# Stepwise substitution of a minibinder against the IQSEC3 PH domain

The target was the PH domain of rat IQ motif and SEC7 domain-containing protein 3 (IQSEC3).

Target sequence: TKVEKSIVGMKTVLSMPHRRLVCCSRLFEVTDVNKLQKQAAHQREVFLFNDLLVILKLCPKKKSSFTYTFCKAVGLLGMRFHLFENEYYSHGITLATPLSGSEKKQVLHFCALGSDEMQKFVEDLKESIAEVTE

Starting minibinder: QVSLAEFLALLSPEQREIFLFFFQFAQSPYARRELIEFFIERSIIYLKNEEDEDEESKKKLKILKKMLKKAKNN

The predicted pose of the binder on its target:
């Protein structure tokens, strides 16, 4: 039931012509950049498309299995980001994107396990943002 | 090179459905390798956590580790 809802919602969001997958990344959602957190509970599986960022949470199942829960999809049009480093997070990124039909912005914070992982993600993200902006 | 048919046979029906959904969007060799590696790595992690370590699980784990090595080597 939970898996079916996650798959159905995800398929609806992703059903667009010319959409293609760019990369897959393991990132950790940061709830408060000024506080430490237990990273295991905040692990996100992030699928970057040429026009969309899809965020899933990996859910372990009994018998050595796993599935995904759909968390959200974030459009790249108008997205801005900045990298951050502080006493709690060495490889952080803050994403800000307009919410449809609103003056408010959706703000998300993530961190990566290392600089190489973050650099790879940022390079691909820049390219995808540029593609949707043209 | 990783055989897609062999890889899919190691996934559960649920995992296979999710993989194939994303795979339809993976048009470049880079994106395809990323996705395959991503799913193999997760399968290995959760198979290692199997408490019973039966012969089927050990066999799957060996195959998955071999596939991951192939995927990383192109």

All structures and effects on binding were computed, and should be read as plausible estimates rather than measurements.

## 1. F22Y/F25V/F39I

The F22Y/F25V/F39I variant was dropped, as it was predicted to bind far worse than the starting design. In binder helix 2, Phe22 had lain against target Met10, Phe47, Phe49 and Leu56, and Phe25 against a neighbouring patch around Leu21. In helix 3, Phe39 had met target Tyr68. The variant could not be placed reliably, and no single substitution could be blamed.

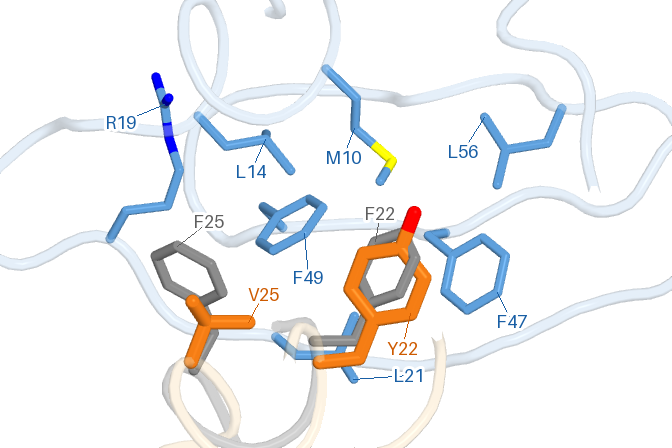
F22Y and F25V overlaid on the parent pose near target Met10, Leu21, Phe47 and Phe49, with old side chains gray, new ones orange and target residues blue. Throughout, dashed lines are the polar contacts of just the one model drawn; a bond that most other predictions lack is treated as absent in the text.

## 2. F22D

The F22D substitution severely hurt predicted binding, and no dependable binding mode remained. It replaced an aromatic ring with a short carboxylate, which would probably be costly to strip of water among the target's nonpolar side chains.

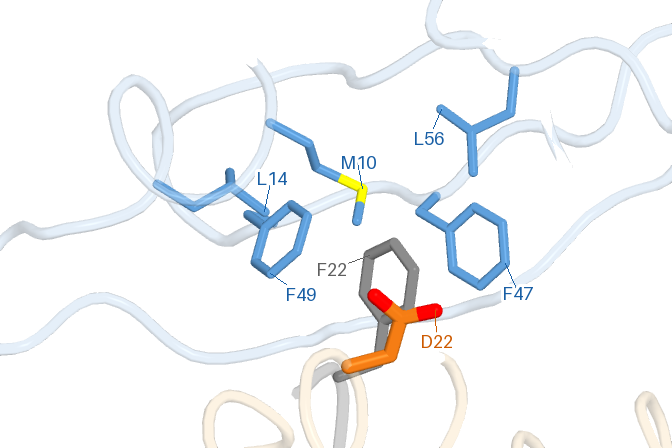
F22D overlaid on the parent pose, with target Met10, Leu14, Phe47, Phe49 and Leu56.

## 3. Y30F

Predicted binding after Y30F remained comparable, so the parent sequence was retained. Tyr30, in binder helix 3, had hydrogen-bonded to target Lys120, which phenylalanine, lacking the hydroxyl, only grazed. That bond apparently contributed little.

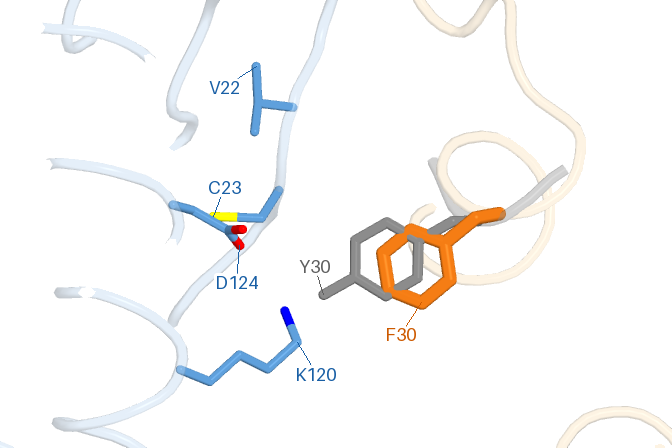
Y30F with target Val22, Cys23, Lys120 and Asp124.

## 4. F22E/F38I/R42D

Of the parent sequence and the F22E/F38I/R42D variant, the better predicted binder was by far the parent. In binder helix 3, Phe38 had covered target Cys24, Ser25, Glu45 and Phe47, while Arg42 had formed a salt bridge with Glu45. The variant's placement was uncertain. An acid at the nonpolar site of residue 22 and another facing target Glu45 were plausible liabilities, although their effects were not separated.

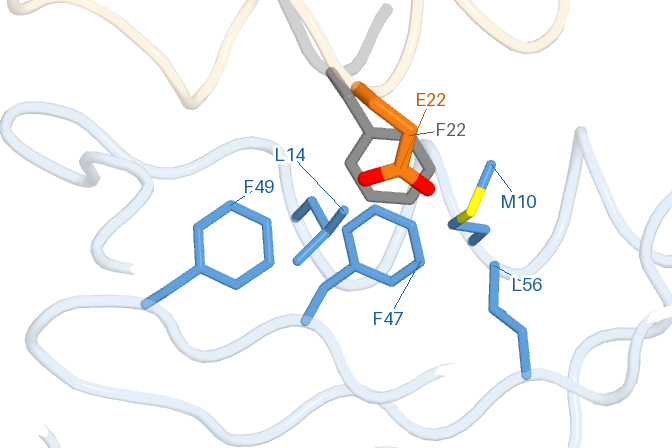
F22E overlaid on the parent pose, among target Met10, Phe47, Phe49 and Leu56.

## 5. E34N

The E34N variant was predicted to bind far better and became the parent sequence. Glu34, in binder helix 3, had formed a salt bridge with target Lys120. Asn34 instead rested against target Cys23 and hydrogen-bonded to the backbone of Cys24. A short neutral amide, able to donate as well as accept hydrogen bonds, probably suited this strand better than a carboxylate. Contacts along helix 2 also rearranged, with binder Glu17 and Ile18 reaching target Ser6.

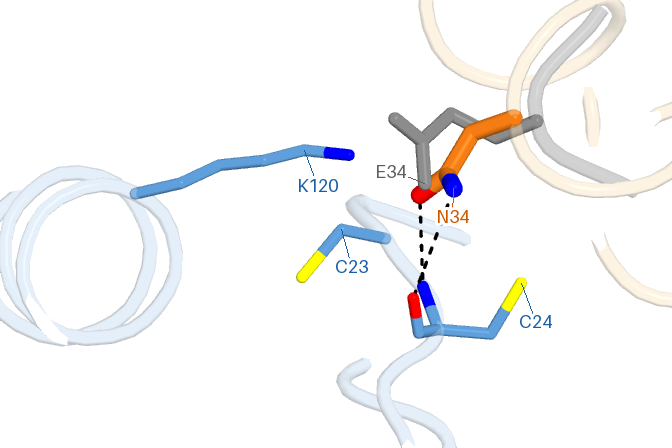
E34N with target Cys23, Cys24 and Lys120.

## 6. F22N/N34Q/F38R

The F22N/N34Q/F38R substitutions greatly weakened predicted binding. They exchanged the binder rings flanking target Phe47 for polar groups and lengthened the amide that had reached target Cys24. No trustworthy arrangement of the complex emerged, and any of these changes might have contributed.

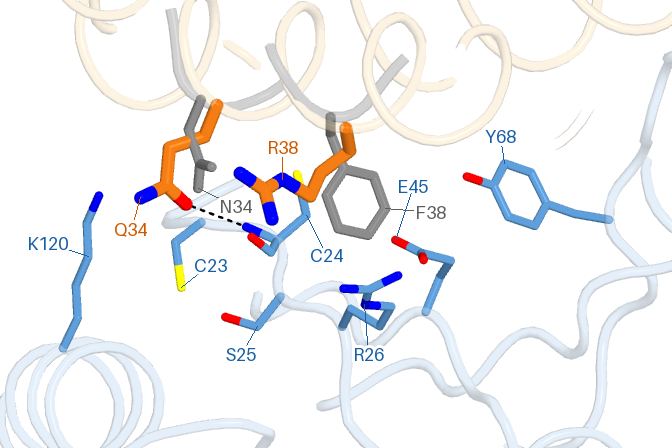
F38R and N34Q near target Cys23, Cys24, Ser25, Arg26 and Glu45.

## 7. F22Y

Modelled binding deteriorated after F22Y. Binder Phe22 had contacted target Ile7, Phe47, Phe49 and Leu56, whereas Tyr22 kept only Phe47, and the contacts of helix 2 with target Ser6 were lost. Since only a hydroxyl was added, the site appeared to resist even modest extra polarity or length.

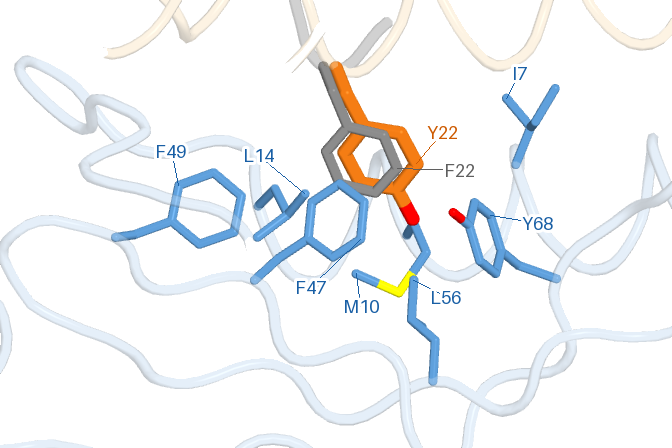
F22Y with target Ile7, Phe47, Phe49, Leu56 and Tyr68.

## 8. E14D/Y30R/Y46F

Between the parent sequence and E14D/Y30R/Y46F, the better predicted binder was the variant, which was carried forward. In binder helix 2, the shorter Asp14 gave up a salt bridge with target Lys61. In helix 3, Arg30 formed a salt bridge with target Asp124, where tyrosine had offered a hydrogen bond. Phe46 preserved the packing against target Leu58, Pro60, Ser64 and Phe66 and added Ser65. Either the new charge pair or the altered ring fit could have helped, but neither was tested alone.

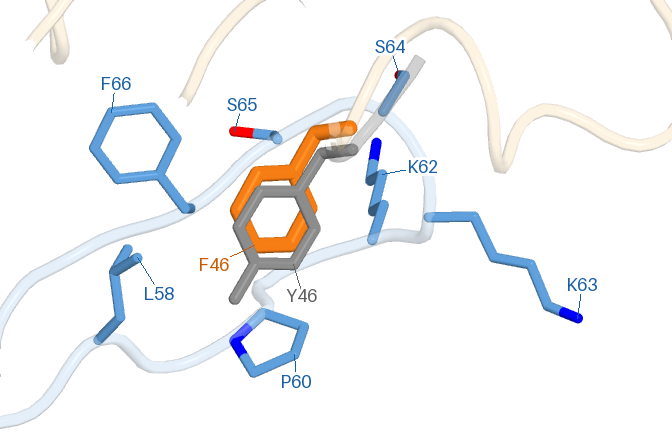
Y46F with target Leu58, Pro60, Ser64, Ser65 and Phe66.

## 9. E50D

The E50D variant brought neither gain nor loss in predicted binding and was set aside. Glu50, in a binder loop, had only brushed target Lys63 and Ser64. Asp50 hydrogen-bonded to Ser64, but such a peripheral bond may be worth little more than the bonds to water it replaces.

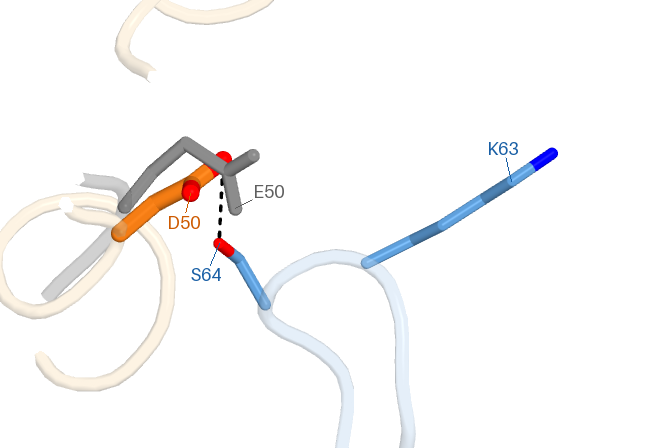
E50D beside target Lys63 and Ser64.

## 10. F21V/F22I/F25M

The F21V/F22I/F25M substitutions were neutral for predicted binding and were not adopted. Binder Val21 kept target Val3 but lost Leu14. Ile22 met target Leu21 and Phe47, while Met25 retained much of the former packing and the backbone hydrogen bond with Leu21. Binder Ala26 and Ala31 also closed onto Leu21, perhaps compensating for the smaller side chains. This face of helix 2 thus seemed to need hydrophobicity more than aromaticity.

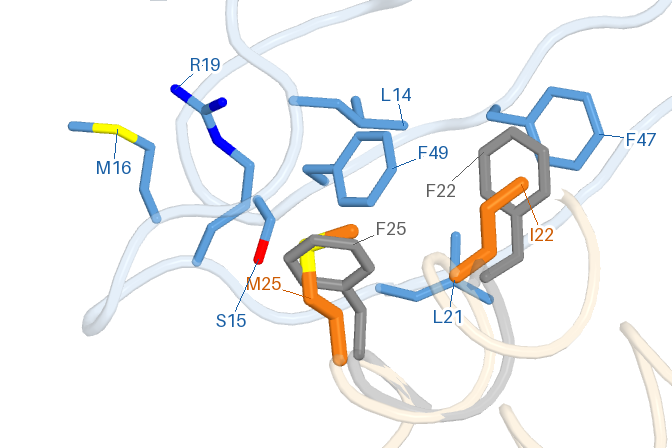
F25M and F22I with target Leu14, Arg19, Leu21, Phe47 and Phe49.

## 11. N34W/F39Y/F46Y

Computed binding deteriorated sharply after N34W/F39Y/F46Y. Binder Trp34 lay on target Cys23 and Cys24 without the backbone hydrogen bond of asparagine. Tyr39 still contacted target Phe66, and Tyr46 lost target Ser65 while gaining a backbone hydrogen bond to Ser64. The bulky indole was a plausible cause, but its effect could not be distinguished from those of the added hydroxyls.

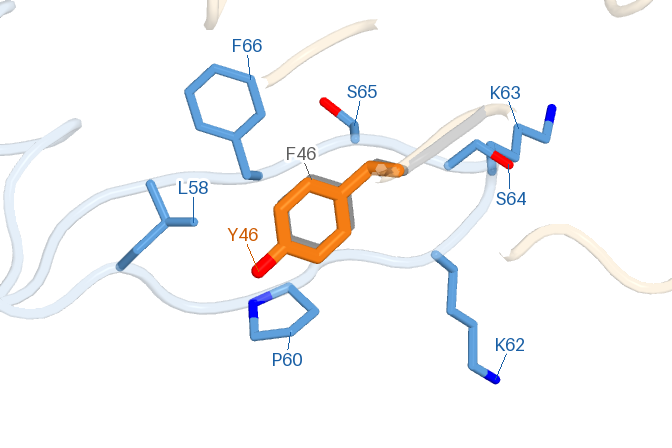
F46Y with target Leu58, Pro60, Ser64, Ser65 and Phe66.

## 12. R42M/I45V/F46D

Of the parent sequence and R42M/I45V/F46D, the parent was expected to bind better. Binder Met42 touched target Glu45 but could not pair with its charge, and Val45 lost a marginal contact with target Arg26. Asp46 traded broad ring packing for a hydrogen bond to the backbone of target Phe66. The binder also shifted on the target, further obscuring each substitution's share.

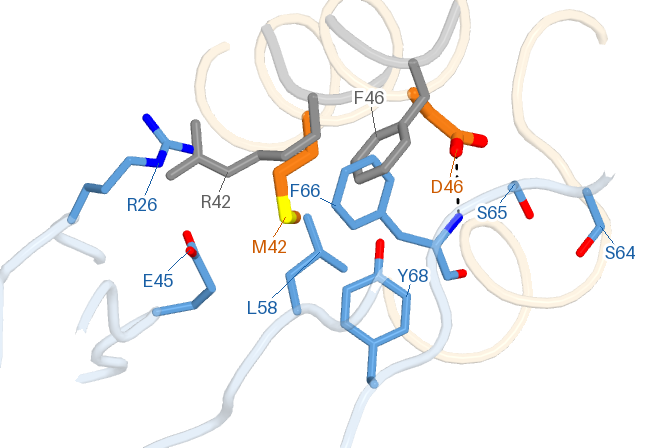
F46D and R42M with target Arg26, Glu45, Leu58, Phe66 and Tyr68.

## 13. K48E

The K48E variant offered no predicted advantage or penalty and was not kept. Neither side chain at this position in binder helix 3 engaged the target consistently, which probably explained why charge reversal was tolerated.

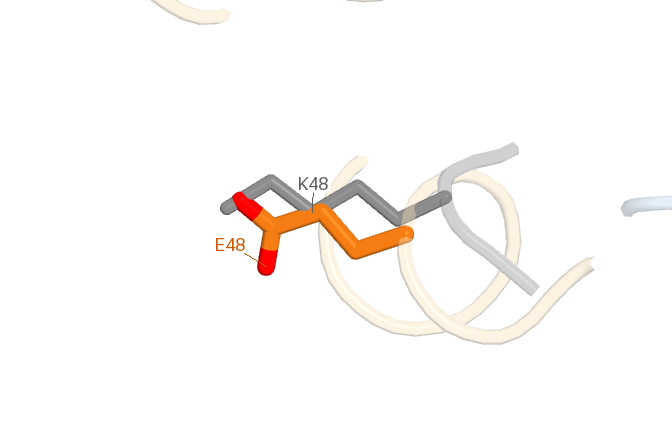
K48E, with no target residue near enough to be drawn.

## 14. R42K

The R42K substitution was neutral for modelled binding, and arginine stayed. Binder Lys42 preserved the salt bridge with target Glu45 and the packing against Leu58 and Phe66, and it remained near the like charge of Arg26. A new hydrogen bond to target Tyr68 brought no net benefit, suggesting that either long cation could serve.

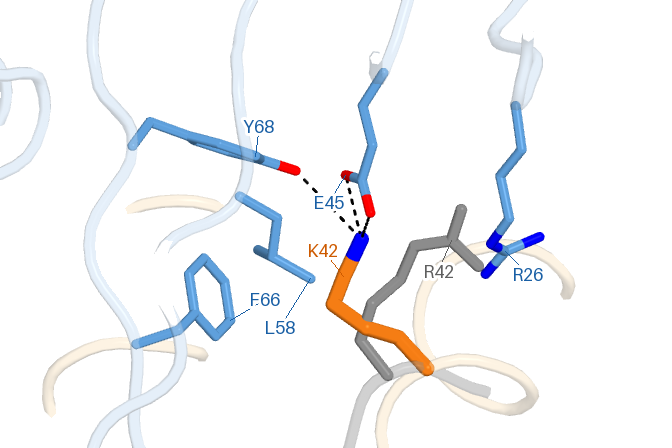
R42K with target Arg26, Glu45, Leu58, Phe66 and Tyr68.

## 15. E50L

Predicted binding after E50L remained comparable, leaving the parent sequence in place. Binder Leu50 settled against target Lys63 and Ser64 more fully than glutamate had, but this polar loop presumably offered little hydrophobic surface to bury.

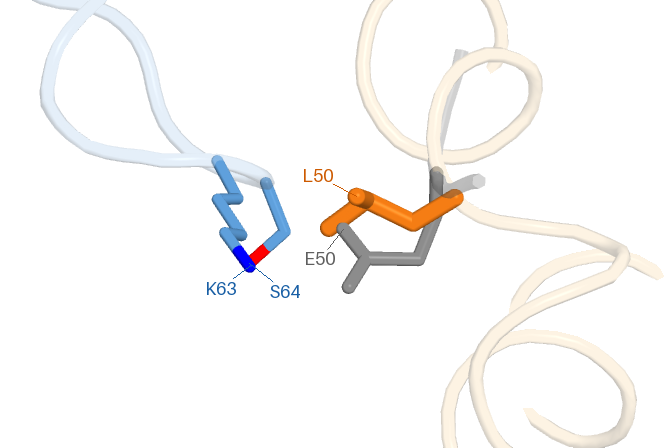
E50L beside target Lys63 and Ser64.

## 16. Q27Y

Neither the parent sequence nor the Q27Y variant was the better predicted binder, so glutamine was retained. Both side chains at this binder loop position leaned on target Arg20, and the ring found no additional partner.

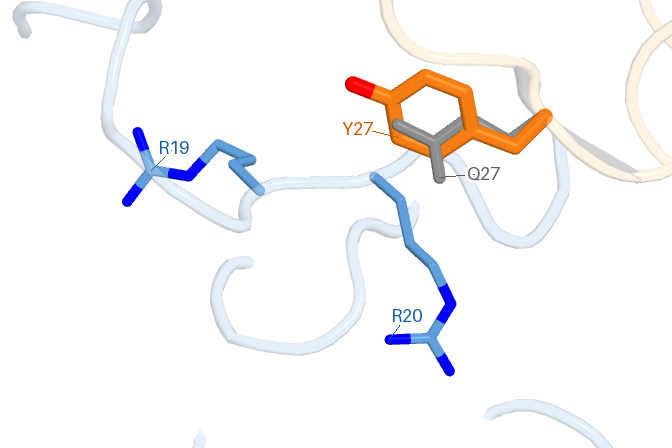
Q27Y with target Arg19 and Arg20.

## 17. F46I

The F46I variant showed no gain or loss in predicted binding and was not taken forward. Binder Ile46 lost target Leu58 but maintained Pro60, Ser64, Ser65 and Phe66. A branched aliphatic side chain therefore appeared sufficient on this surface.

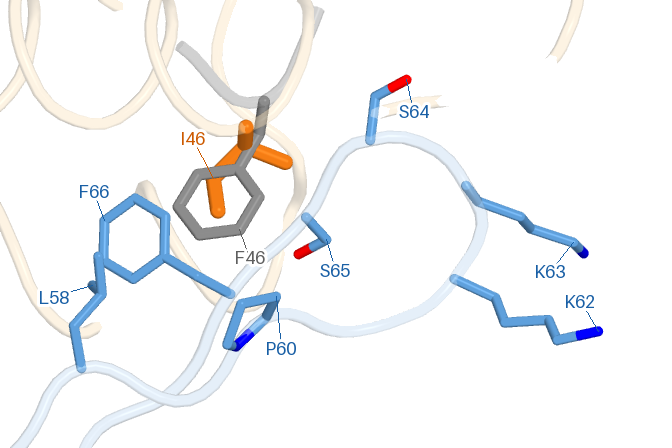
F46I with target Leu58, Pro60, Ser64, Ser65 and Phe66.

## 18. E50Q

The E50Q substitution left computed binding essentially unchanged and was not adopted. Binder Gln50 hydrogen-bonded to target Ser64, as aspartate had in step 9, again suggesting that closer contact from this position mattered little, whatever the charge.

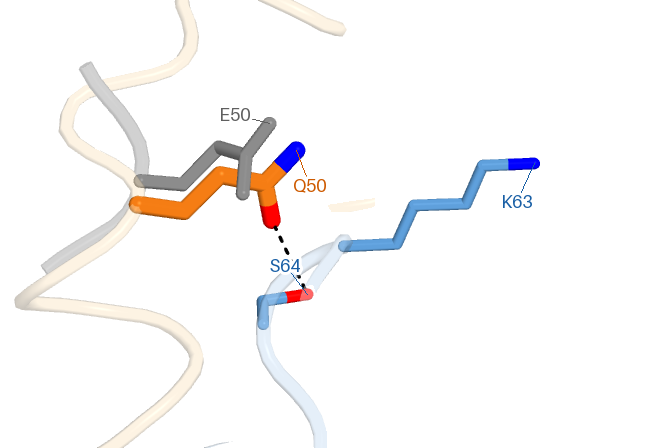
E50Q beside target Lys63 and Ser64.

## 19. N34H

Predicted binding deteriorated after N34H. Binder His34 kept the hydrogen bond to the backbone of target Cys24 and added packing against Cys23 and Cys24, while binder Arg42 lost touch with target Leu58. The contacts did not clearly explain the decline, although the larger ring may have fitted less comfortably.

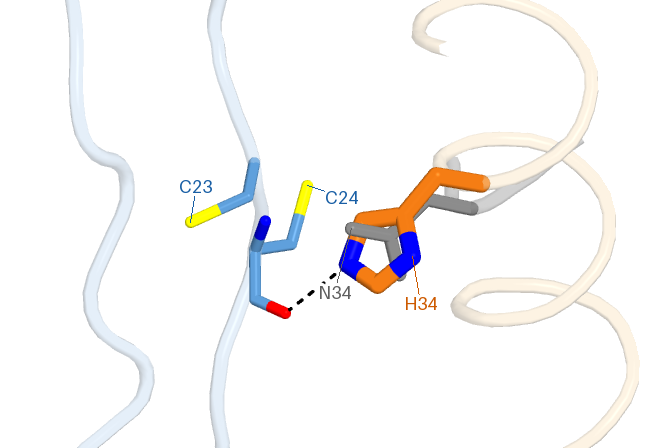
N34H with target Cys23 and Cys24.

## The final design and the preferences of the target

The best design arose in step 8, carried E14D/Y30R/E34N/Y46F, and was predicted to bind far better than the starting minibinder, with a confidently modelled interface.

Final sequence: QVSLAEFLALLSPDQREIFLFFFQFAQSPRARRNLIEFFIERSIIFLKNEEDEDEESKKKLKILKKMLKKAKNN

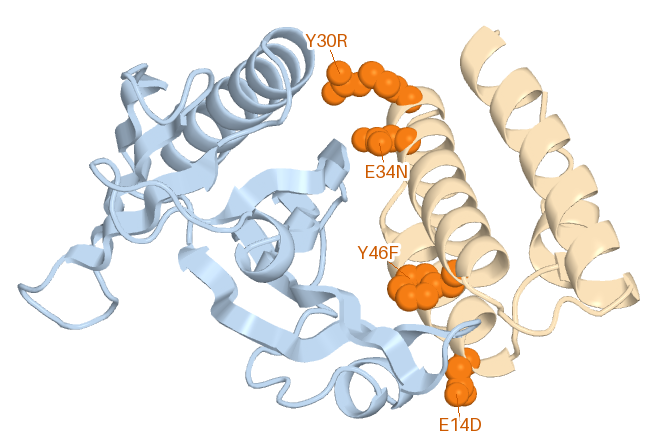
The final complex, with the target pale blue, the binder pale orange and side chains differing from the start as orange spheres.

The predictions favored a hydrophobic face on binder helix 2, with residue 22 against target Phe47, Phe49 and Leu56, and residue 25 against Leu14 and Leu21. Phenylalanines served, as did Val21, Ile22 and Met25 together. Every variant with a polar or charged group at position 22, even tyrosine, fared worse.

On helix 3, they favored asparagine at position 34, bonded to the backbone of target Cys24. This was the only substitution that improved predicted binding on its own, and both glutamate and histidine were poorer there. They also favored arginine or lysine at 42, opposite target Glu45, and phenylalanine or isoleucine at 46, against target Pro60 and Phe66. Binder Arg30, paired with target Asp124, and the rings of binder Phe38 and Phe39 were supported only by combined substitutions, as was the case against bulky Trp34 and against acids at 42 and 46.

Substitutions at binder positions 27, 48 and 50 made no appreciable difference. Overall, the predictions favored keeping the centre of the interface nonpolar and matching the adjacent polar groups in size and charge over adding contacts at the rim.